# Mutating a nanobody against Streptomyces RibD

The target is the riboflavin biosynthesis protein RibD from Streptomyces.

Target sequence: MQIRARLSMSADGYVTTPNGWPALTADPSFVSGQSHGIREFLADCEAALMGRTTFEPALTNSRWPWPDLDVFVLGSHRPEGTPDHVTTDSDPVRLLEKLRAANRGGDVHLIGGPRTIGTFHALGALDRLELVVLPLLFGDGMRLTRALSPETGLTFQSQRALPGGAVEIVYSCQGSRGNLPGKPASQR

Starting nanobody, numbered sequentially along the chain: QVQLVESGGGLVQAGGSLRLSCAASGFTFSNHAMHWYRQAPGKEREWVAAISGVSSYTHYADSVKGRFTISRDNAKNTVYLQMNSLKPEDTAVYYCNVDVWAKWAPLGDYWGQGTQVTVSA

The two are predicted to dock like this:
């Protein structure tokens, strides 16, 4: 089981538009059903992990957004109308325990928002960071570092070009947990 | 909920022009990129044009570049496709499309029911 965050960002380094919307929502290179490699990413995932404010809009949407994923929600309370199959918890450690106990060998999409990504990253639970760099300049917005610790080391895994001039970059977060500068090599 | 309604199709002679409209509702229109697709009889649906939500950046399929112009009016929640120098091969049903997000929640992609464009020789 790997917990994976996938974030679009502008070429000038913003994960949101100036108005606070995910960078993906502004990209005209989007191809329906194949959005920036999301189909291939979700094919490896069995679960979605998100904050309550990310989850709540699904309760009034005419279509359930996650038909093939088990849903796990971090929040202070369970929203009214939450389906019985959705797992909620106010404690991120307990929510991780429930997520791991339910896991059948697939990966976990840590959807967000940015604060929720930061919460699980700070617990050492984020395994992969997947960035989709868009061929757009926003000039303002939220920086990636507001979601993650600025001292986090990343290990390169892969990159590829996507349709419409976007670039996917995949990093592992696990290398930063076990290897610190200035320690003997056996600690790396 | 999310609705996309295309209009402006019709019959036109080769070399003519049409302007398609797509009225959108049920999501924050100004923050979403919008797309036009088309499907000719017996063919797969093909992408035509796109326009960004936060900038006026546009992108076109090679087959329509220089003839078609996509635009939007965020005050009216409407995206347009101005089609000039129309050819018989532009005959298709034209569809408006959006991948909808509620902040960080992917709510899915949505399609209009389409508008027929027929270009006679």
């Amino acid at each position: 089981m790997q917990i994976r965050a996938r974030l679009s960002m502008s070429a000038d380094g913003y994960v949101t538009t100036p108005n606070g919307w995910p960078a993906l929502t502004a990209d005209p290179s989007f191809v329906s059903g194949q959005s920036h490699g999301i189909r291939e990413f979700l094919a490896d995932c069995e679960a979605a992990l998100m904050g309550r404010t990310t989850f709540e809009p699904a309760l009034t949407n005419s279509r359930w957004p996650w038909p093939d994923l088990d849903v796990f929600v971090l929040g202070s309370h369970r929203p009214e109308g939450t389906p019985d199959h959705v797992t909620t918890d106010s404690d991120p450690v307990r929510l991780l325990e429930k997520l791991r106990a339910a896991n059948r060998g697939g990966d976990v999409h840590l959807i967000g928002g940015p604060r929720t990504i930061g919460t699980f990253h700070a617990l050492g639970a984020l395994d992969r960071l997947e960035l989709v760099v868009l061929p757009l300049l926003f000039g303002d917005g939220m920086r990636l570092t507001r979601a993650l610790s600025p001292e986090t080391g990343l290990t390169f895994q892969s990159q590829r070009a996507l349709p419409g001039g976007a670039v996917e970059i995949v990093y592992s977060c696990q290398g930063s947990r076990g290897n610190l500068p200035g320690k003997p090599a056996s600690q790396r | 909920q999310v609705q996309l309604v295309e209009s402006g199709g019709g019959l036109v002679q080769a070399g003519g022009s049409l302007r398609l409209s797509c009225a959108a509702s049920g999501f924050t229109f100004s923050n979403h990129a919008m797309h036009w697709y088309r499907q000719a009889p017996g063919k797969e649906r093909e992408w035509v044009a796109a326009i960004s939500g936060v900038s006026s950046y546009t992108h076109y399929a090679d087959s329509v570049k220089g003839r078609f112009t996509i635009s939007r009016d965020n005050a009216k929640n409407t995206v347009y496709l101005q089609m000039n120098s129309l050819k018989p091969e532009d005959t298709a049903v034209y569809y408006c499309n959006v991948d909808v997000w509620a902040k960080w929640a992917p709510l899915g992609d949505y399609w209009g029911q389409g508008t027929q464009v027929t270009v006679s020789a």

All structures and binding outcomes here come from computation, and none has been measured.

## The CDR3 tip and CDR2

The first mutant combines W104F and A105V in CDR3. The nanobody's Trp104 lies against the target's Leu7, Thr16, Pro22, Thr54, Gly113 and Pro114, while its Ala105 touches Thr54. Predicted affinity decreases relative to the starting design, which remains the baseline. Phe104 no longer reaches the target's Leu7 or Thr54, although Val105 adds contacts with Pro65 and Trp66. CDR1 also loses its backbone hydrogen bonds to the target's Thr25. The smaller ring may underfill its pocket, but either mutation could be responsible.

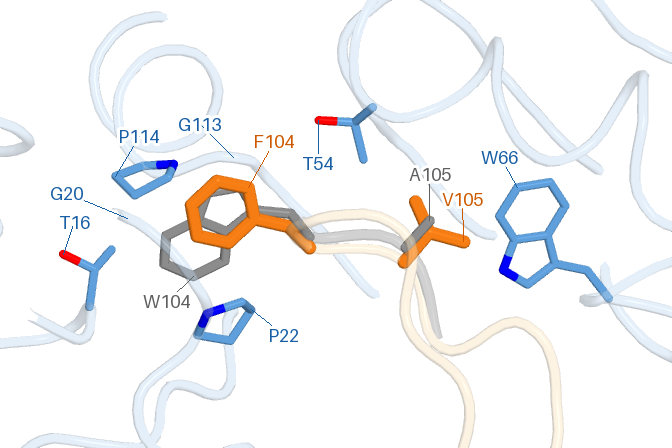
W104F and A105V near the target's Thr16, Pro22, Thr54 and Trp66, with old side chains in gray, new ones in orange and target residues in blue. Throughout, dashed lines are the polar contacts of just the one model drawn; only those that persist from model to model count as bonds in the text.

In CDR2, S52V and G53A replace a serine resting on the target's Pro28 and a glycine that grazes its Ala26. This pair is predicted to bind worse. Val52 touches both target residues, but Ala53 finds no lasting partner, and CDR1 again loses its bonds to the target's Thr25. Added bulk near the target's backbone could be displacing the neighboring loop.

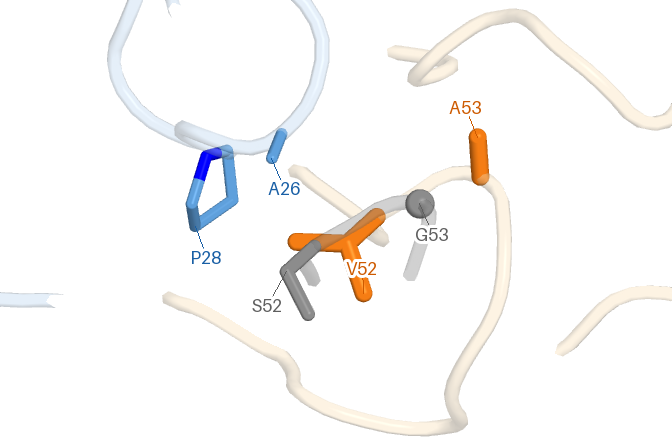
S52V and G53A beside the target's Ala26 and Pro28.

## CDR1 and the far side of CDR3

T28D puts a negative charge in CDR1, where threonine leans on the target's Trp21. Predicted affinity is essentially unchanged, so the baseline stays. Asp28 keeps that contact and adds no hydrogen bond, suggesting that the charge is tolerated but has little to do in this pose.

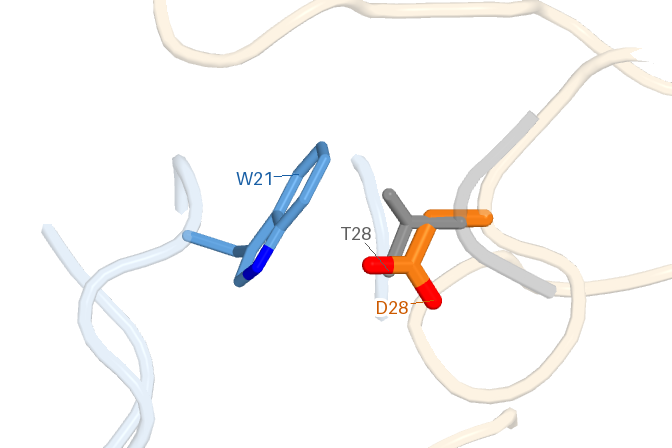
T28D next to the target's Trp21.

N97D and L107W alter both sides of CDR3. The nanobody's Asn97 hydrogen-bonds to the target's Ser32, and its Leu107 touches Asn61. The mutant is predicted to bind worse. Trp107 spreads across the target's Pro57, Ala58, Asn61 and Pro65, but Asp97 gives up the hydrogen bond, and nanobody residues 102, 103 and 105 lose contacts. The large ring may be gaining surface at its neighbors' expense, though the new charge could also be costly.

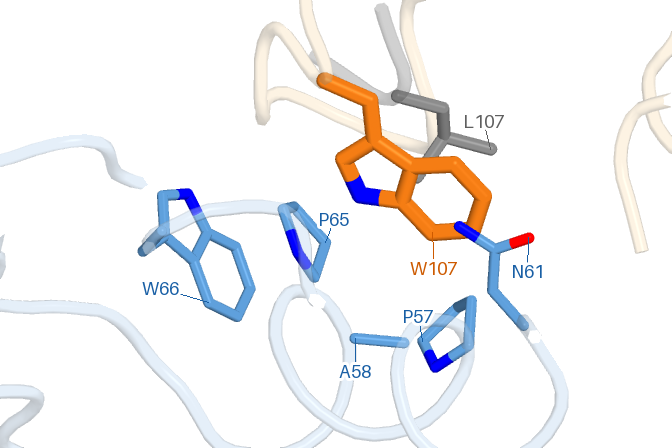
L107W among the target's Pro57, Ala58, Asn61 and Pro65.

Next come L107P and Y110W, at CDR3 residues that both meet the target's Asn61, leucine by packing and tyrosine by a hydrogen bond. Predicted affinity decreases sharply. The modelled complex is too uncertain to read contacts from. Proline restricts the backbone and tryptophan lacks tyrosine's hydroxyl, so either might unsettle this stretch.

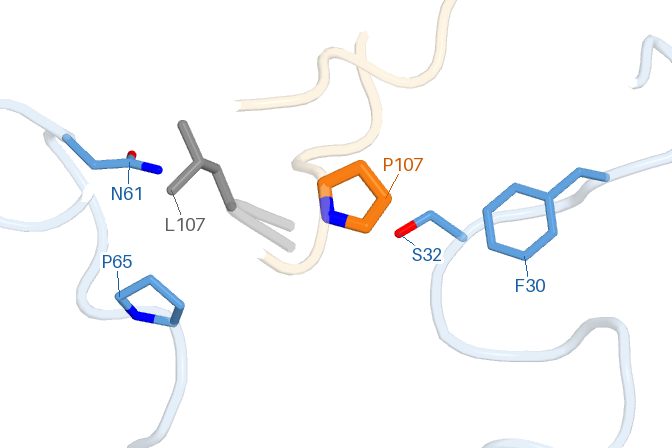
L107P with the target's Phe30, Ser32, Asn61 and Pro65.

## Around the target's Thr54 and Trp21

T28D returns, now with A105Y. The original threonine contacts the target's Trp21, and the alanine only its Thr54. This mutant is predicted to bind better, and both mutations enter the baseline. Tyr105 hydrogen-bonds to the target backbone at Thr54, Phe55 and Ala58, and nestles against Pro65, Trp66 and Ile111. Since T28D alone made little difference, tyrosine probably supplies the gain. Its ring fills space that alanine leaves empty, while its hydroxyl suits the polar backbone lining the pocket.

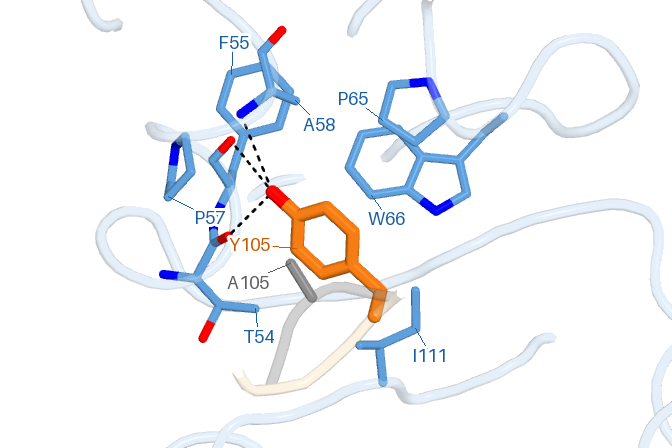
A105Y surrounded by the target's Thr54, Phe55, Ala58, Pro65, Trp66 and Ile111.

N31I swaps a polar CDR1 residue for a hydrophobic one. In the new baseline, Asn31 hydrogen-bonds to the target's Asn19 and touches its Trp21. Predicted affinity decreases. Ile31 still meets that tryptophan, but its side chain cannot hydrogen-bond, and the nanobody's Asp28 and His32 lose hold of the ring. Even beside an aromatic residue, this position seems to need a polar group.

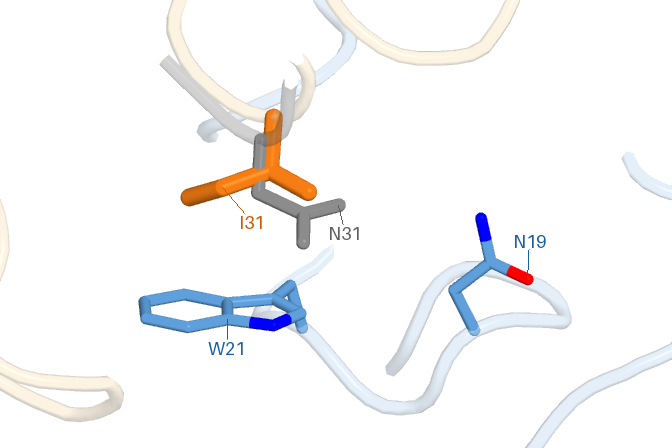
N31I beside the target's Asn19 and Trp21.

## CDR2 and the base of CDR3

D109Y replaces a CDR3 aspartate that makes only glancing contact with the target's Arg63. The mutant is predicted to bind about as well as the baseline and is not kept. Tyr109 merely brushes the target's Val31, so the ring probably has too little surface within reach to matter.

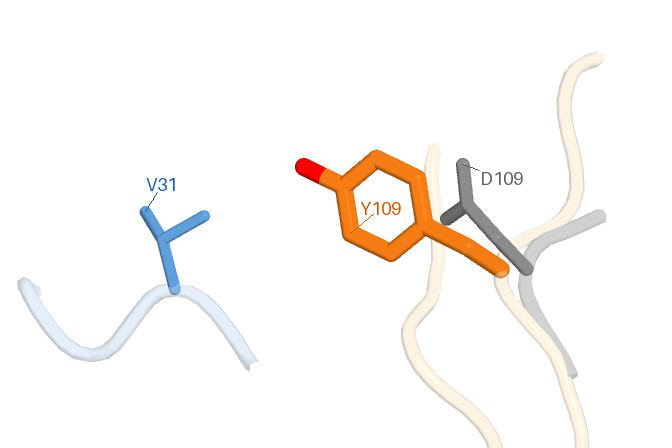
D109Y near the target's Val31.

S52E lengthens and charges the CDR2 serine that lies against the target's Ala26 and Pro28. Predicted affinity increases greatly, and Glu52 joins the baseline. The glutamate itself retains the Pro28 contact and forms no salt bridge, so its own contacts do not explain the gain. The new bonds appear in CDR1: Asp28 hydrogen-bonds to the target's Trp21, while Asn31 switches from the target's Asn19 to Thr17 and pairs backbone to backbone with Ala26. The benefit may therefore come from reseating the adjacent loop.

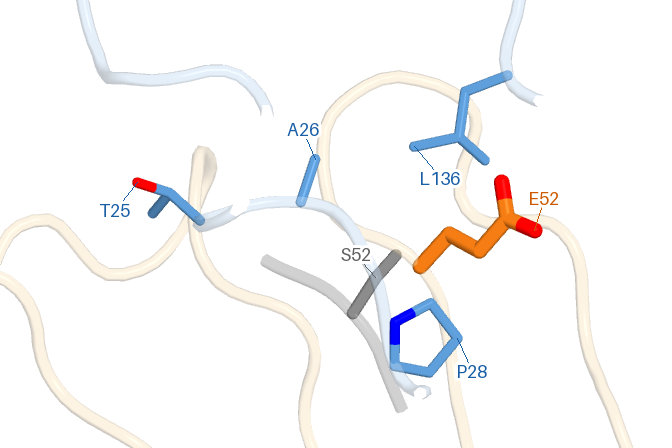
S52E with the target's Thr25, Ala26, Pro28 and Leu136.

D99L removes a CDR3 aspartate that touches the target's Phe30 and hydrogen-bonds to its Ser32 backbone. The result is predicted to bind worse. Leucine has a similar shape and contacts both target residues, but it cannot make the bond. The nanobody's Tyr105 also loses the target's Ile111, and its Pro106 loses Phe30. A polar side chain here may help position the rest of the loop.

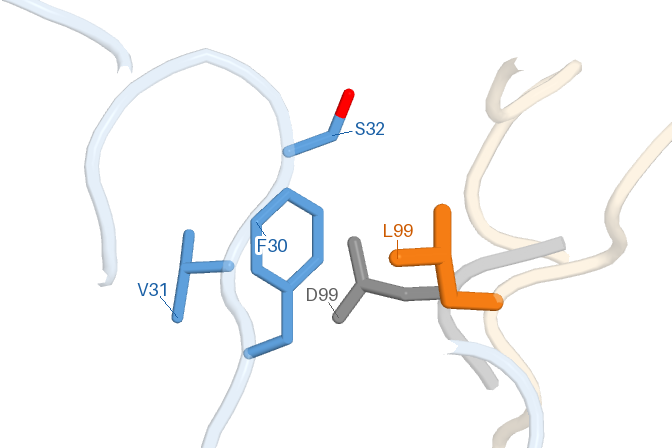
D99L alongside the target's Phe30, Val31 and Ser32.

## The CDR2 edge and the Thr54 pocket

H59Q and Y105L are tried together. His59, in CDR2, only skims the target's Pro28, whereas Tyr105 occupies the Thr54 pocket and bonds to its backbone. This mutant is predicted to bind far worse. Gln59 contacts the target's Pro28 and Ser29, while Leu105 touches just Ala58 and Trp66, with no hydrogen bonds. CDR1 also loses its bonds to the target's Thr17, Trp21 and Ala26. Losing tyrosine's hydroxyl is a plausible cost, but the histidine could matter too.

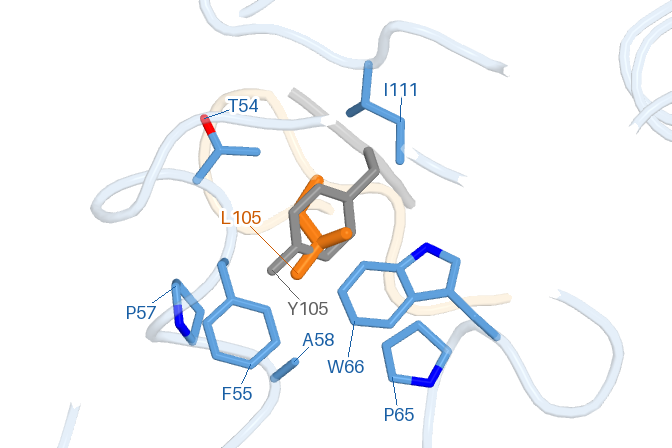
Y105L among the target's Thr54, Phe55, Ala58, Trp66 and Ile111.

H59N changes that lightly contacting histidine on its own. Predicted affinity decreases steeply. Asn59 has no persistent target contact, and the same CDR1 bonds disappear. Histidine may support the overall pose in a way its direct contacts do not reveal. This also means that the previous loss cannot be assigned to Y105L alone.

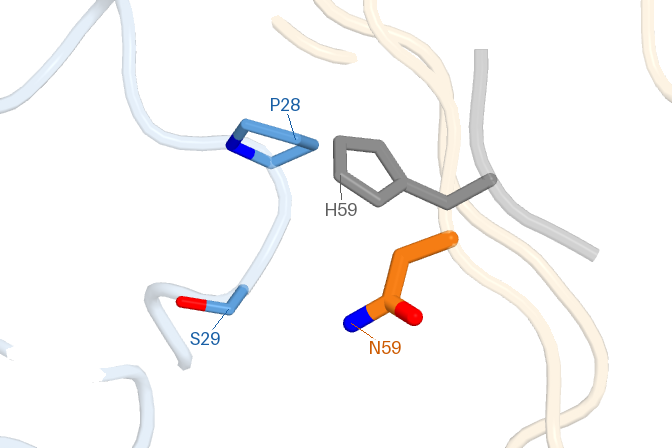
H59N near the target's Pro28 and Ser29.

## Along the target's loop from Thr17 to Ala26

N31S shortens the CDR1 residue that now hydrogen-bonds to the target's Thr17, touches Trp21 and pairs with the Ala26 backbone. The mutant is predicted to bind better and becomes the baseline. Ser31 preserves all of these interactions and sits more snugly against Thr17. The nanobody's Asp28 and Ser30 gain hydrogen bonds to the target's Asn19, although its Asp99 loses the bond to Ser32. Unlike isoleucine, serine remains polar, and its small size probably lets CDR1 settle closer.

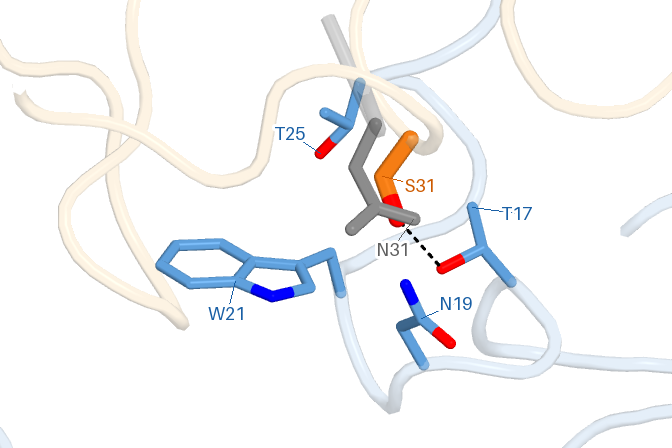
N31S with the target's Thr17, Asn19, Trp21 and Thr25.

G53D and Y105E introduce acidic side chains in CDR2 and CDR3. The nanobody's Gly53 now shares a backbone hydrogen bond with the target's Ala26, and its Tyr105 still fills the Thr54 pocket. The combination is predicted to bind much worse. No reliable binding geometry emerges. Aspartate might crowd the backbone pairing, and glutamate might bury a charge in a largely nonpolar pocket, but their effects cannot be separated.

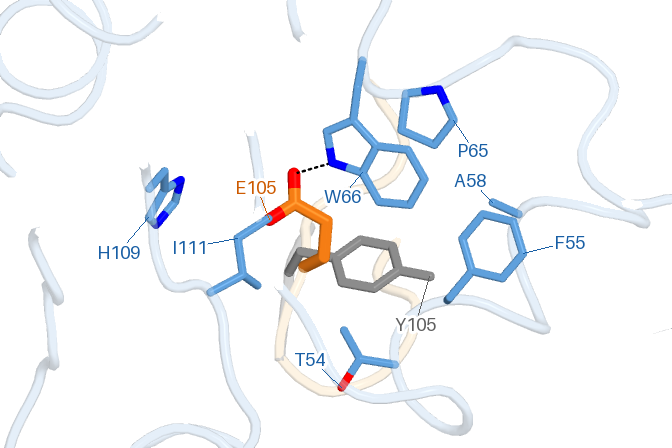
Y105E amid the target's Thr54, Phe55, Pro65, Trp66 and Ile111.

D28E extends the CDR1 aspartate that touches and hydrogen-bonds to the target's Asn19 and Trp21. Predicted affinity holds roughly steady, and aspartate stays. Glu28 remains against both target residues but bonds only to Asn19, suggesting some latitude in side-chain length.

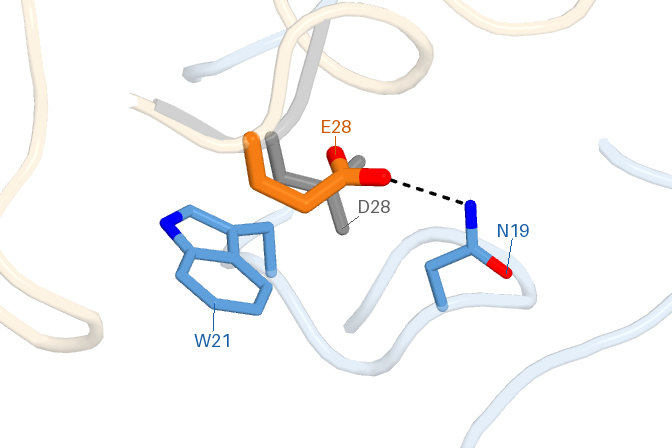
D28E beside the target's Asn19 and Trp21.

K103R exchanges one positive residue for another in CDR3, where lysine lies along the target's Trp21. The mutant is predicted to bind about equally well, so lysine is retained. Arg103 adds hydrogen bonds to the target backbone at Asn19 and Gly20, while the nanobody's Trp101 and Trp104 lose contact with the target's Trp21 and Pro22, respectively. These gains and losses may cancel.

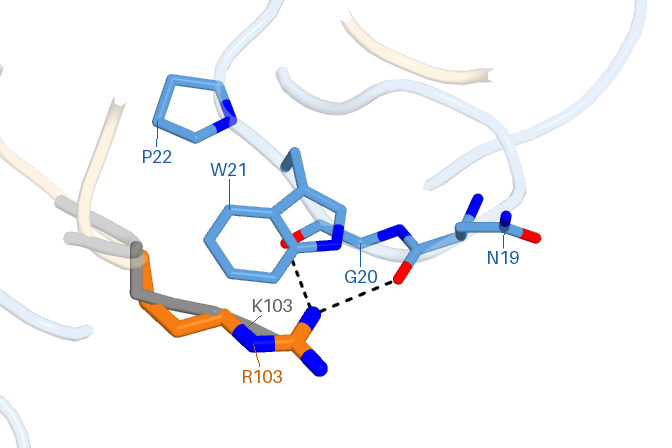
K103R with the target's Asn19, Gly20, Trp21 and Pro22.

## The full interface

The best design carries T28D, N31S, S52E and A105Y. It is predicted to bind far better than the starting nanobody, with a confidently modelled interface.

Final sequence: QVQLVESGGGLVQAGGSLRLSCAASGFDFSSHAMHWYRQAPGKEREWVAAIEGVSSYTHYADSVKGRFTISRDNAKNTVYLQMNSLKPEDTAVYYCNVDVWAKWYPLGDYWGQGTQVTVSA

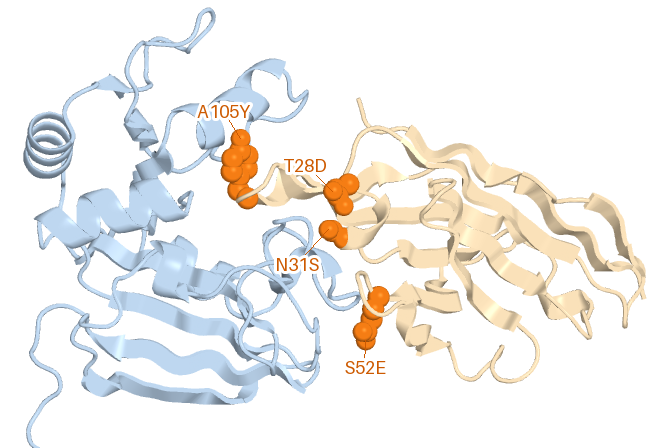
The final complex, with the target in pale blue, the nanobody in pale orange and the side chains that differ from the start as orange spheres.

## What RibD wants from a binder

In CDR3, the predictions favor large aromatic side chains in the pockets around the target's Thr54. The nanobody's Tyr105 offers both a ring and a backbone-binding hydroxyl. Trp104 fills the space by the target's Pro22 and Pro114, although it was only changed as part of a pair. Trp101 spans the target's surface from Trp21 to Phe30 and was never varied.

In CDR1, they favor polar residues facing the target's Thr17, Asn19 and Trp21: a small hydrogen-bonding serine at 31 and either acidic residue at 28. In CDR2, they favor Glu52 and His59, both apparently acting through the fit of CDR1. Gly53, which pairs with the target's Ala26 backbone, looks safest left alone.

The predictions argue against aliphatic replacements at nanobody positions 31 and 99, and against giving up His59. Paired mutants also advise caution with charge at 105 and with proline or tryptophan at 107, while the swaps tried at 103 and 109 make little difference. Overall, the modelled complexes favor side chains that fill the CDR3 pockets while leaving CDR1 and CDR2 seated against the target's backbone.